A binder for this bacterial NADAR domain-containing protein has to cover exposed aromatic and aliphatic side chains that lie among acidic and polar groups, mostly on loops. The problem is to bury the greasy parts without stranding their polar neighbours. Everything said here about structures and binding comes from computation, not experiment.

The target sequence: MKDNSQLQNLEQLAPESKTEFLILPGKTIYFCFADEIPYGCFCNFSAHDFRLDNLYWQTSEHYFQAQKFVGTPYFEKVQQTKTPLEAANLGGDRTLPLRSDWRQVKDEFMYKAVLAKFQNHADIRDILLSTGNQLLIETTSHDYYWGCGEDGSGKNRLGQILMEVRTILRHSN

The starting design, a 73-residue minibinder: MIAEFLEAAKRLGIEISEEDAREMFRILEENPDNGEEAAEEAYAYLKKRGFGSKTIELLINLYYRVLREYRRR

Backbone model:
Amino acid sequence: MKDNSQLQNLEQLAPESKTEFLILPGKTIYFCFADEIPYGCFCNFSAHDFRLDNLYWQTSEHYFQAQKFVGTPYFEKVQQTKTPLEAANLGGDRTLPLRSDWRQVKDEFMYKAVLAKFQNHADIRDILLSTGNQLLIETTSHDYYWGCGEDGSGKNRLGQILMEVRTILRHSN
Amino acid sequence: MIAEFLEAAKRLGIEISEEDAREMFRILEENPDNGEEAAEEAYAYLKKRGFGSKTIELLINLYYRVLREYRRR
């Protein structure tokens, strides 16, 4: 393998290349779009609702993005968007009043959203558990925090959180 | 290929003009040996066109999904 340090990072967090990543079956599971079967449900855009913090959430994306704006009118505006894409784009609007501690808390909110989503839907919980101990990687091109990024060096924090939730759910029965 | 892309984008709830889609395709096709550079250039183009960051991410990923399906024919 060329450049073993980069390739080993890809194997741990993300695939070697975007083209290989999108085509590779086997031990590693790659997900990107909510409409893909069976693993589209790993995407935050999947239409798997839940209640959390005594509120209704259409998707984990709505919950995650709304947490950026707790204590402002934009919390409800994000919650009430019609699609997870609208929620994501509104949450990414840099003119809006992002909470000052967002970098410190964002992983916790993503974890809570993903856990609540998979607890609320037995069918996708079974899909997640069926992956055993396989590596789960979100395919992204520019997001190097939540996904793998174009060169595969991204942190894949969403994939890591899914694997953490998988472990919790496996031991909660 | 472009017609399949535009239809798929519509099903995903992504609004993109044919003009913007064609330019994205041209950028991504013109640097086949360096996908990272092509993706960065396409991102910059679509950002200037007013697309949100998540929308751009999905559009680039959708291009590669459609390309893979097209090549399997």

The binder's fourth helix makes most of the starting contacts, running past target F33, F45, the T139–H142 loop and the helix bearing L85 and N89. Every swap is in the binder, and each variant is made from, and compared with, the best design so far.

L58E gives a large predicted loss. The leucine rests against target F33 and F45, whereas the variant cannot be placed reliably. A carboxylate probably pays too much to shed its water beside those rings.

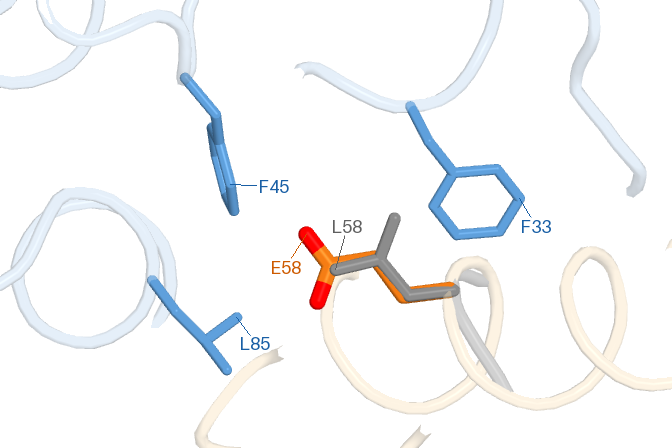
L58E overlaid on the earlier pose near target F33, F45 and L85, with the old side chain gray, the new one orange and target residues blue. Only one of the repeated predictions is pictured each time, with dashes for its possible hydrogen bonds; some don't hold up in repeat predictions, and the text doesn't count them.

E57N makes a far poorer predicted binder. The glutamate lies along target T140–H142, hydrogen bonding to S141 and to the backbone of S141 and H142. With asparagine the docking is uncertain, perhaps because the shorter, neutral group cannot sustain that network.

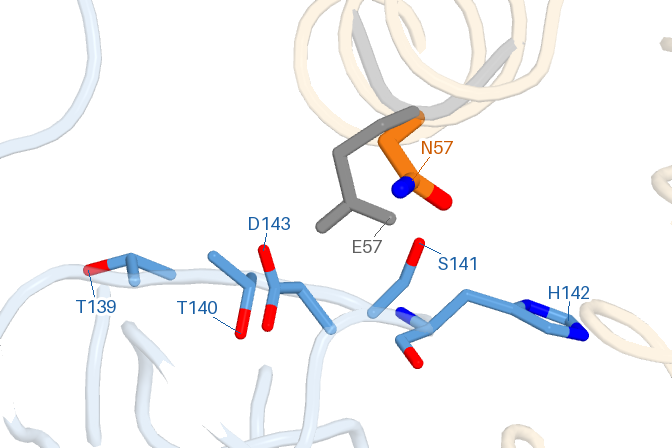
E57N overlaid on the earlier pose beside target T139–D143.

L12K leaves predicted binding about level and is not kept. Lysine, in the first helix, preserves leucine's contact with target F33 and adds a salt bridge to D35. However, binder R65 loses both those partners, and binder E40 its hydrogen bond to target H142, so the changes may cancel.

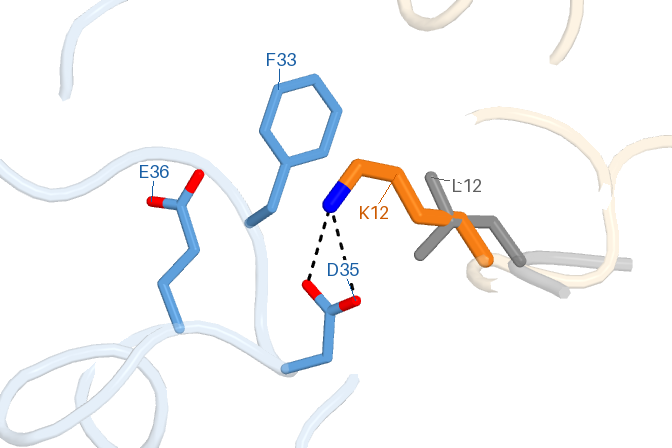
L12K with target F33, D35 and E36.

N61D is a predicted gain and is carried forward. Asparagine touches target C32 and F33 and hydrogen bonds to the T139 backbone; aspartate bonds to S141 instead, and the pose shifts. Binder R11 now pairs with target D35, and binder I14 and T55 reach L85. Binder E40 and Y43 leave target H142, and binder E36 moves away from the like-charged target D151. The benefit may come from this reseating as much as from the new bond.

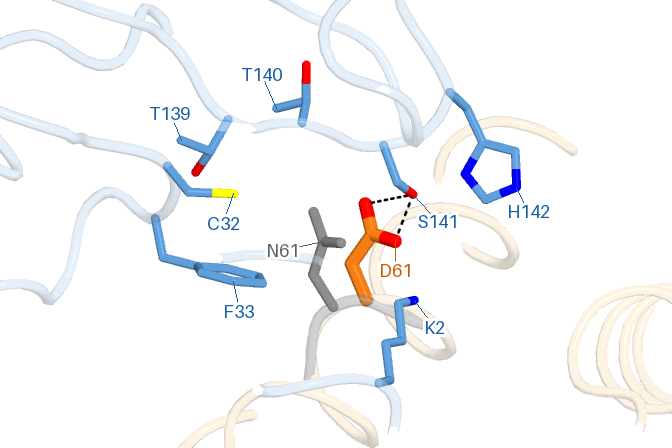
N61D with target C32, F33 and T139–H142.

Together, L58I, L62K and R71M produce a large predicted loss, with no trustworthy pose. Binder L58 touches target F45 and L62 touches F33, while R71 has no regular partner. Reshaping one hydrophobic contact and charging the other could each do harm, but their effects cannot be separated.

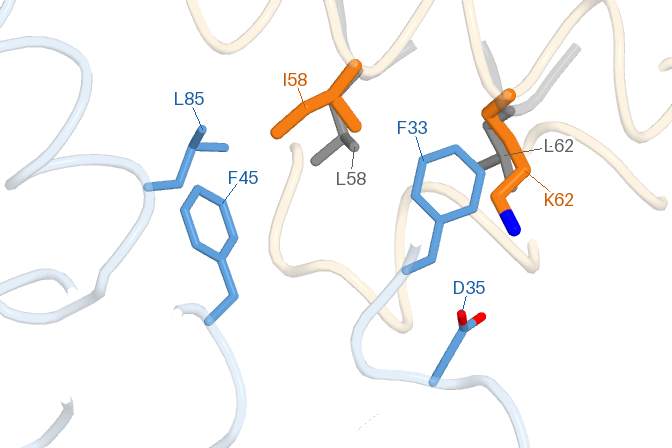
L58I and L62K near target F33, D35, F45 and L85.

The variant with L12P, I14M and G52Q is a poorer predicted binder. Beforehand, binder L12 meets target F33 and D35, I14 meets L85, and G52 grazes N89; afterwards the placement is unreliable. Proline may disturb the first helix, though it is only one suspect.

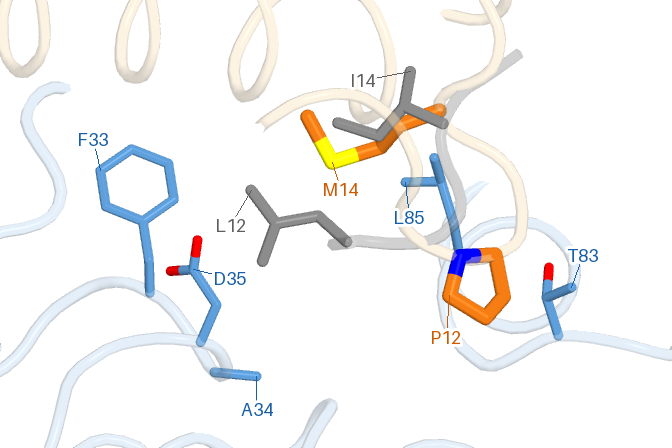
L12P and I14M overlaid on the earlier pose near target F33–D35, T83 and L85.

With R65D, the predicted loss is large. Arginine lies against target F33 and forms salt bridges with target D35 and E36. The variant finds no convincing pose, plausibly because a short acid now faces two acids and offers the ring little cover.

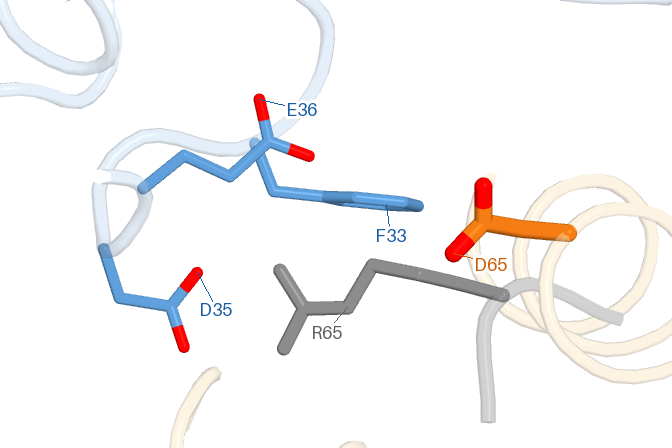
R65D with target F33, D35 and E36.

Combining L12F, P32D and L58R yields a much poorer predicted binder whose position is uncertain. Binder P32 has no steady contact, but the other swaps replace the leucines against target F33 and F45. A charge at position 58 is again a likely problem, although it is not isolated here.

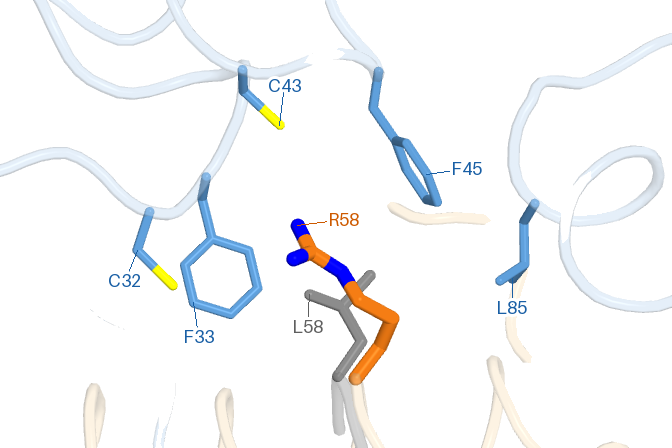
L58R near target C32, F33, F45 and L85.

K54H is a predicted loss. Lysine touches target L85 and A88; histidine touches A88 and N89, and both bond to N89 through their backbone. So modest a rearrangement does not clearly explain the result.

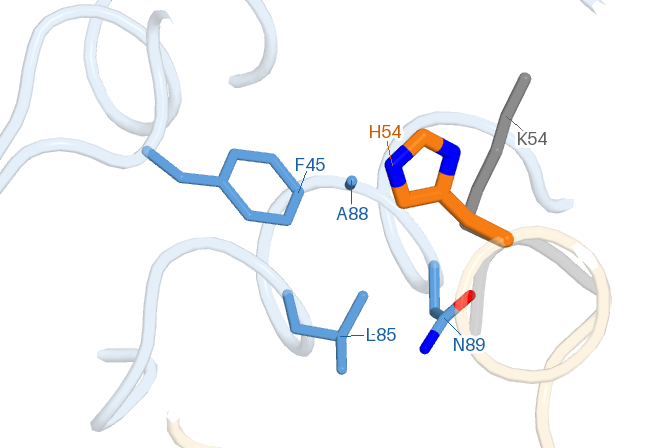
K54H with target F45, L85, A88 and N89.

K54Q, E57D and R65K together bring a large predicted loss and leave the docking in doubt. These swaps look conservative, yet they alter the binder's contacts with target L85 and A88, with H142, and with F33 and its acidic neighbours. Reach and shape may matter in addition to charge.

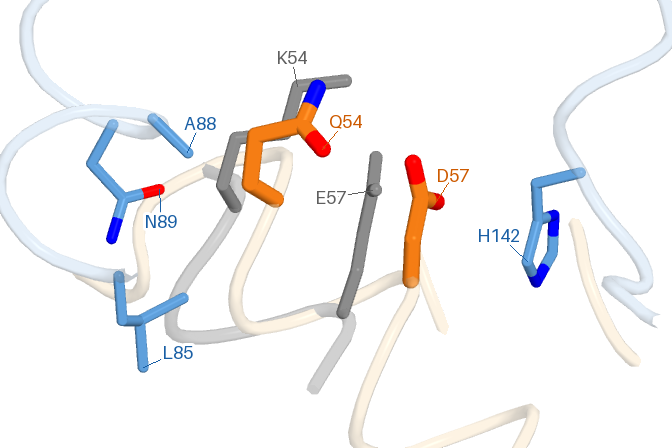
K54Q and E57D near target L85, A88, N89 and H142.

G52P makes a better predicted binder, which becomes the best design so far. In the loop before the fourth helix, glycine only brushes target N89, while proline settles against it. Binder K54 loses contact with target A88, and binder T55 a backbone hydrogen bond to N89. The added surface and a stiffer loop may outweigh both.

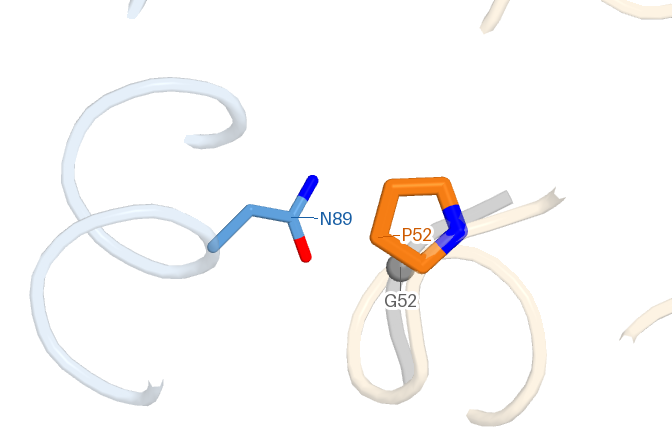
G52P beside target N89.

For L12Q the outcome is a predicted loss. Leucine lies against target F33 and D35; glutamine still meets F33 and hydrogen bonds to D35. The pose shifts, and binder K54 and T55 gain contacts around target N89. Glutamine may simply cover the ring less well, without the compensating charge that lysine supplied.

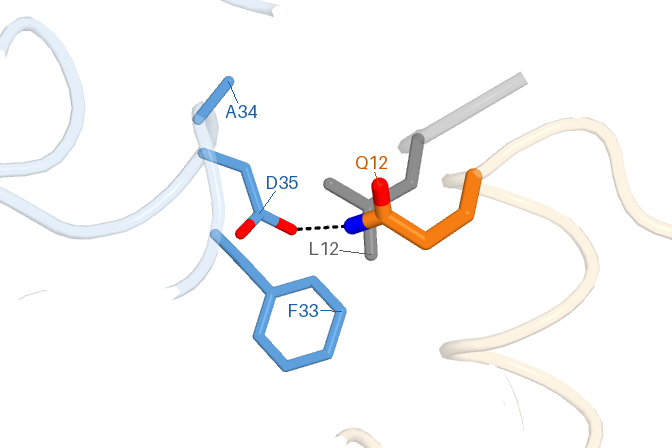
L12Q with target F33, A34 and D35.

Pairing G13Q with R72A gives a predicted gain, and both are kept. Binder G13 scarcely reaches target L85, whereas glutamine rests on T83. Position 72 has no steady contact either way, so the glutamine is the more obvious explanation, though it is not tested alone.

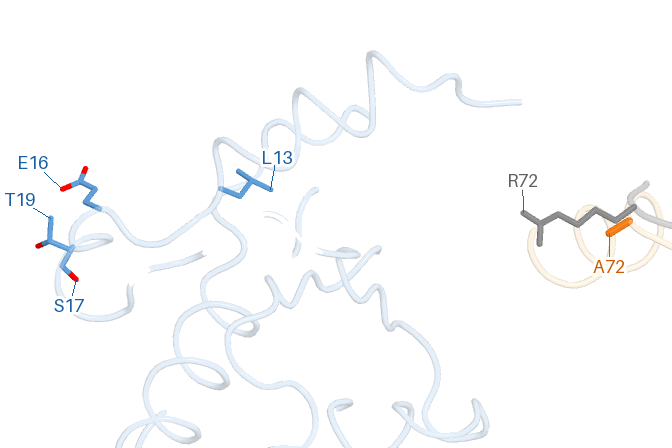
R72A with target L13, E16, S17 and T19.

The variant carrying E36K, E57H and Y64K is a better predicted binder, and all three swaps go forward. Histidine, like the glutamate in this pose, lies against target H142. Binder position 36 has no regular partner before or after, K64 newly grazes target E150, and binder K54 loses target L85. Extra positive charge may suit this acidic surface, but the contacts single out no swap.

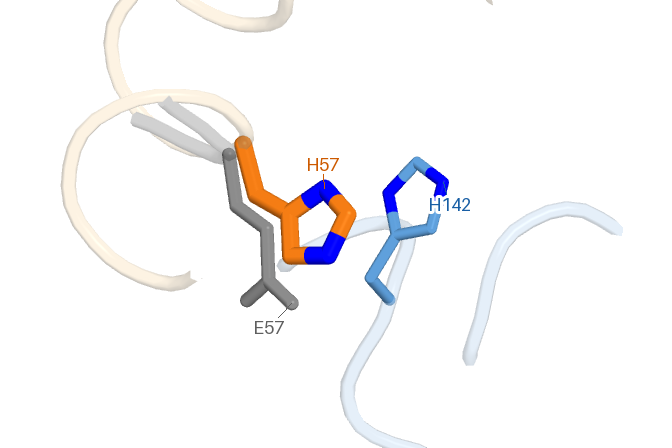
E57H beside target H142.

L12Y, I14P and R65K add up to a predicted loss. Tyrosine keeps only F33 of leucine's contacts with target F33–D35, and proline gives up isoleucine's hold on target L85. Lysine retains target F33 and E36 but drops the D35 salt bridge, and binder Q13 leaves target T83. New contacts from binder K54 to target N89 apparently do not compensate.

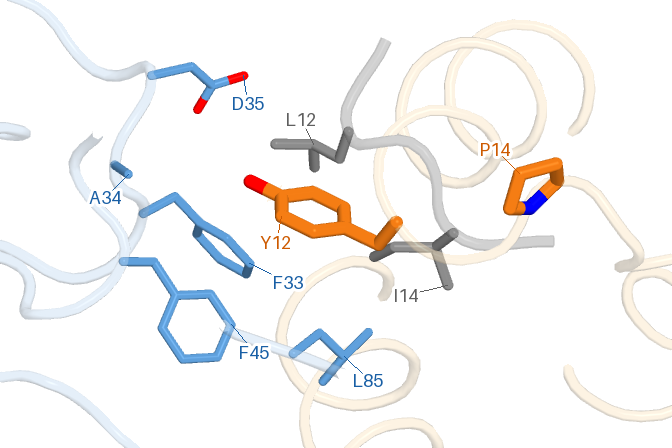
L12Y and I14P near target F33–D35, F45 and L85, with the old binder laid onto the new pose.

A42V with R73Q makes no appreciable predicted difference and is set aside. Neither position, in the third helix and at the binder's tail, engages the target steadily before or after.

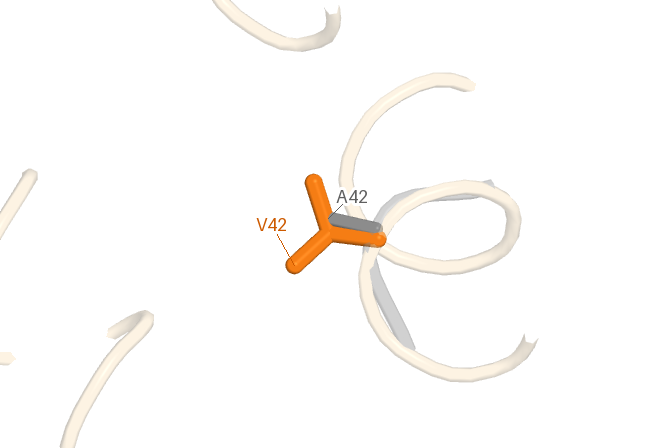
A42V, with no target residue close enough to draw.

S53D, K54I and L67S also leave predicted binding essentially unchanged and are not adopted. Isoleucine makes firmer contact with target A88 and N89 than the lysine does, while binder R65 slips off target F33, possibly an even trade. Binder positions 53 and 67 remain without steady partners.

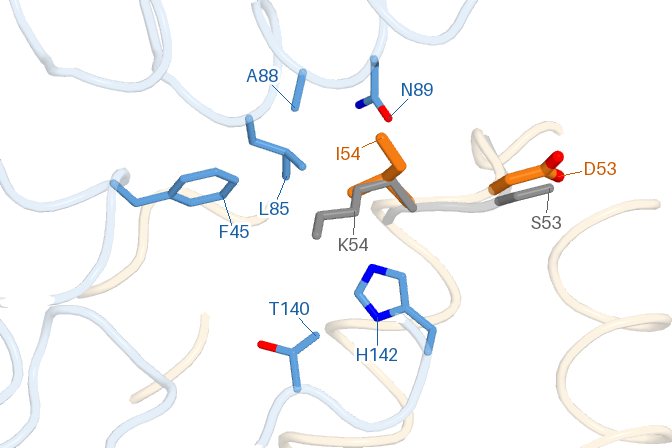
K54I and S53D near target F45, L85, A88, N89, T140 and H142.

The best design overall carries G13Q, E36K, G52P, E57H, N61D, Y64K and R72A. It is a far better predicted binder than the start, with a confidently modelled interface.

Its sequence: MIAEFLEAAKRLQIEISEEDAREMFRILEENPDNGKEAAEEAYAYLKKRGFPSKTIHLLIDLYKRVLREYRAR

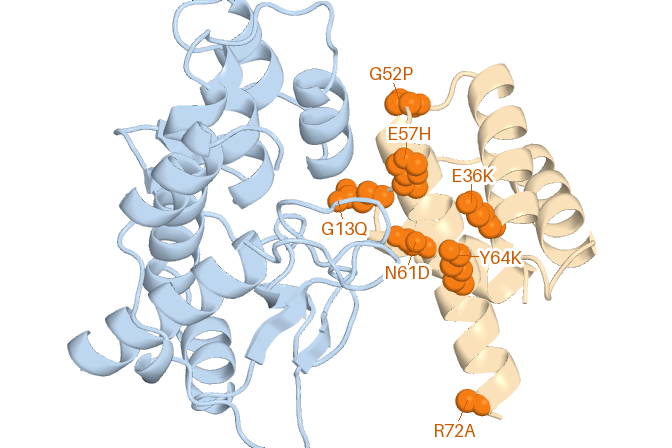
The final complex, with the target pale blue, the binder pale orange and side chains that differ from the start as orange spheres.

The predictions favor a hydrophobic centre, with binder L12 and L62 on target F33 and binder L58 on F45. Beside it, they favor long, positive side chains: binder R65 spanning target F33, D35 and E36, and R11 pairing with D35. The target's S141 suits an acceptor, binder D61, which bonds to both its side chain and backbone, while H142 accommodates histidine at binder position 57. Along the target helix and its approach, binder P52 and T55 meet N89, I14 and T55 cover L85, and Q13 touches T83.

The predictions argue against charge at binder position 58, an acid at 65, shortening the glutamate at 57, glutamine at 12 and histidine at 54. Support for Q13, H57, I14, L62 and the added lysines is less direct, since those positions receive these residues, or lose them, only in combined swaps.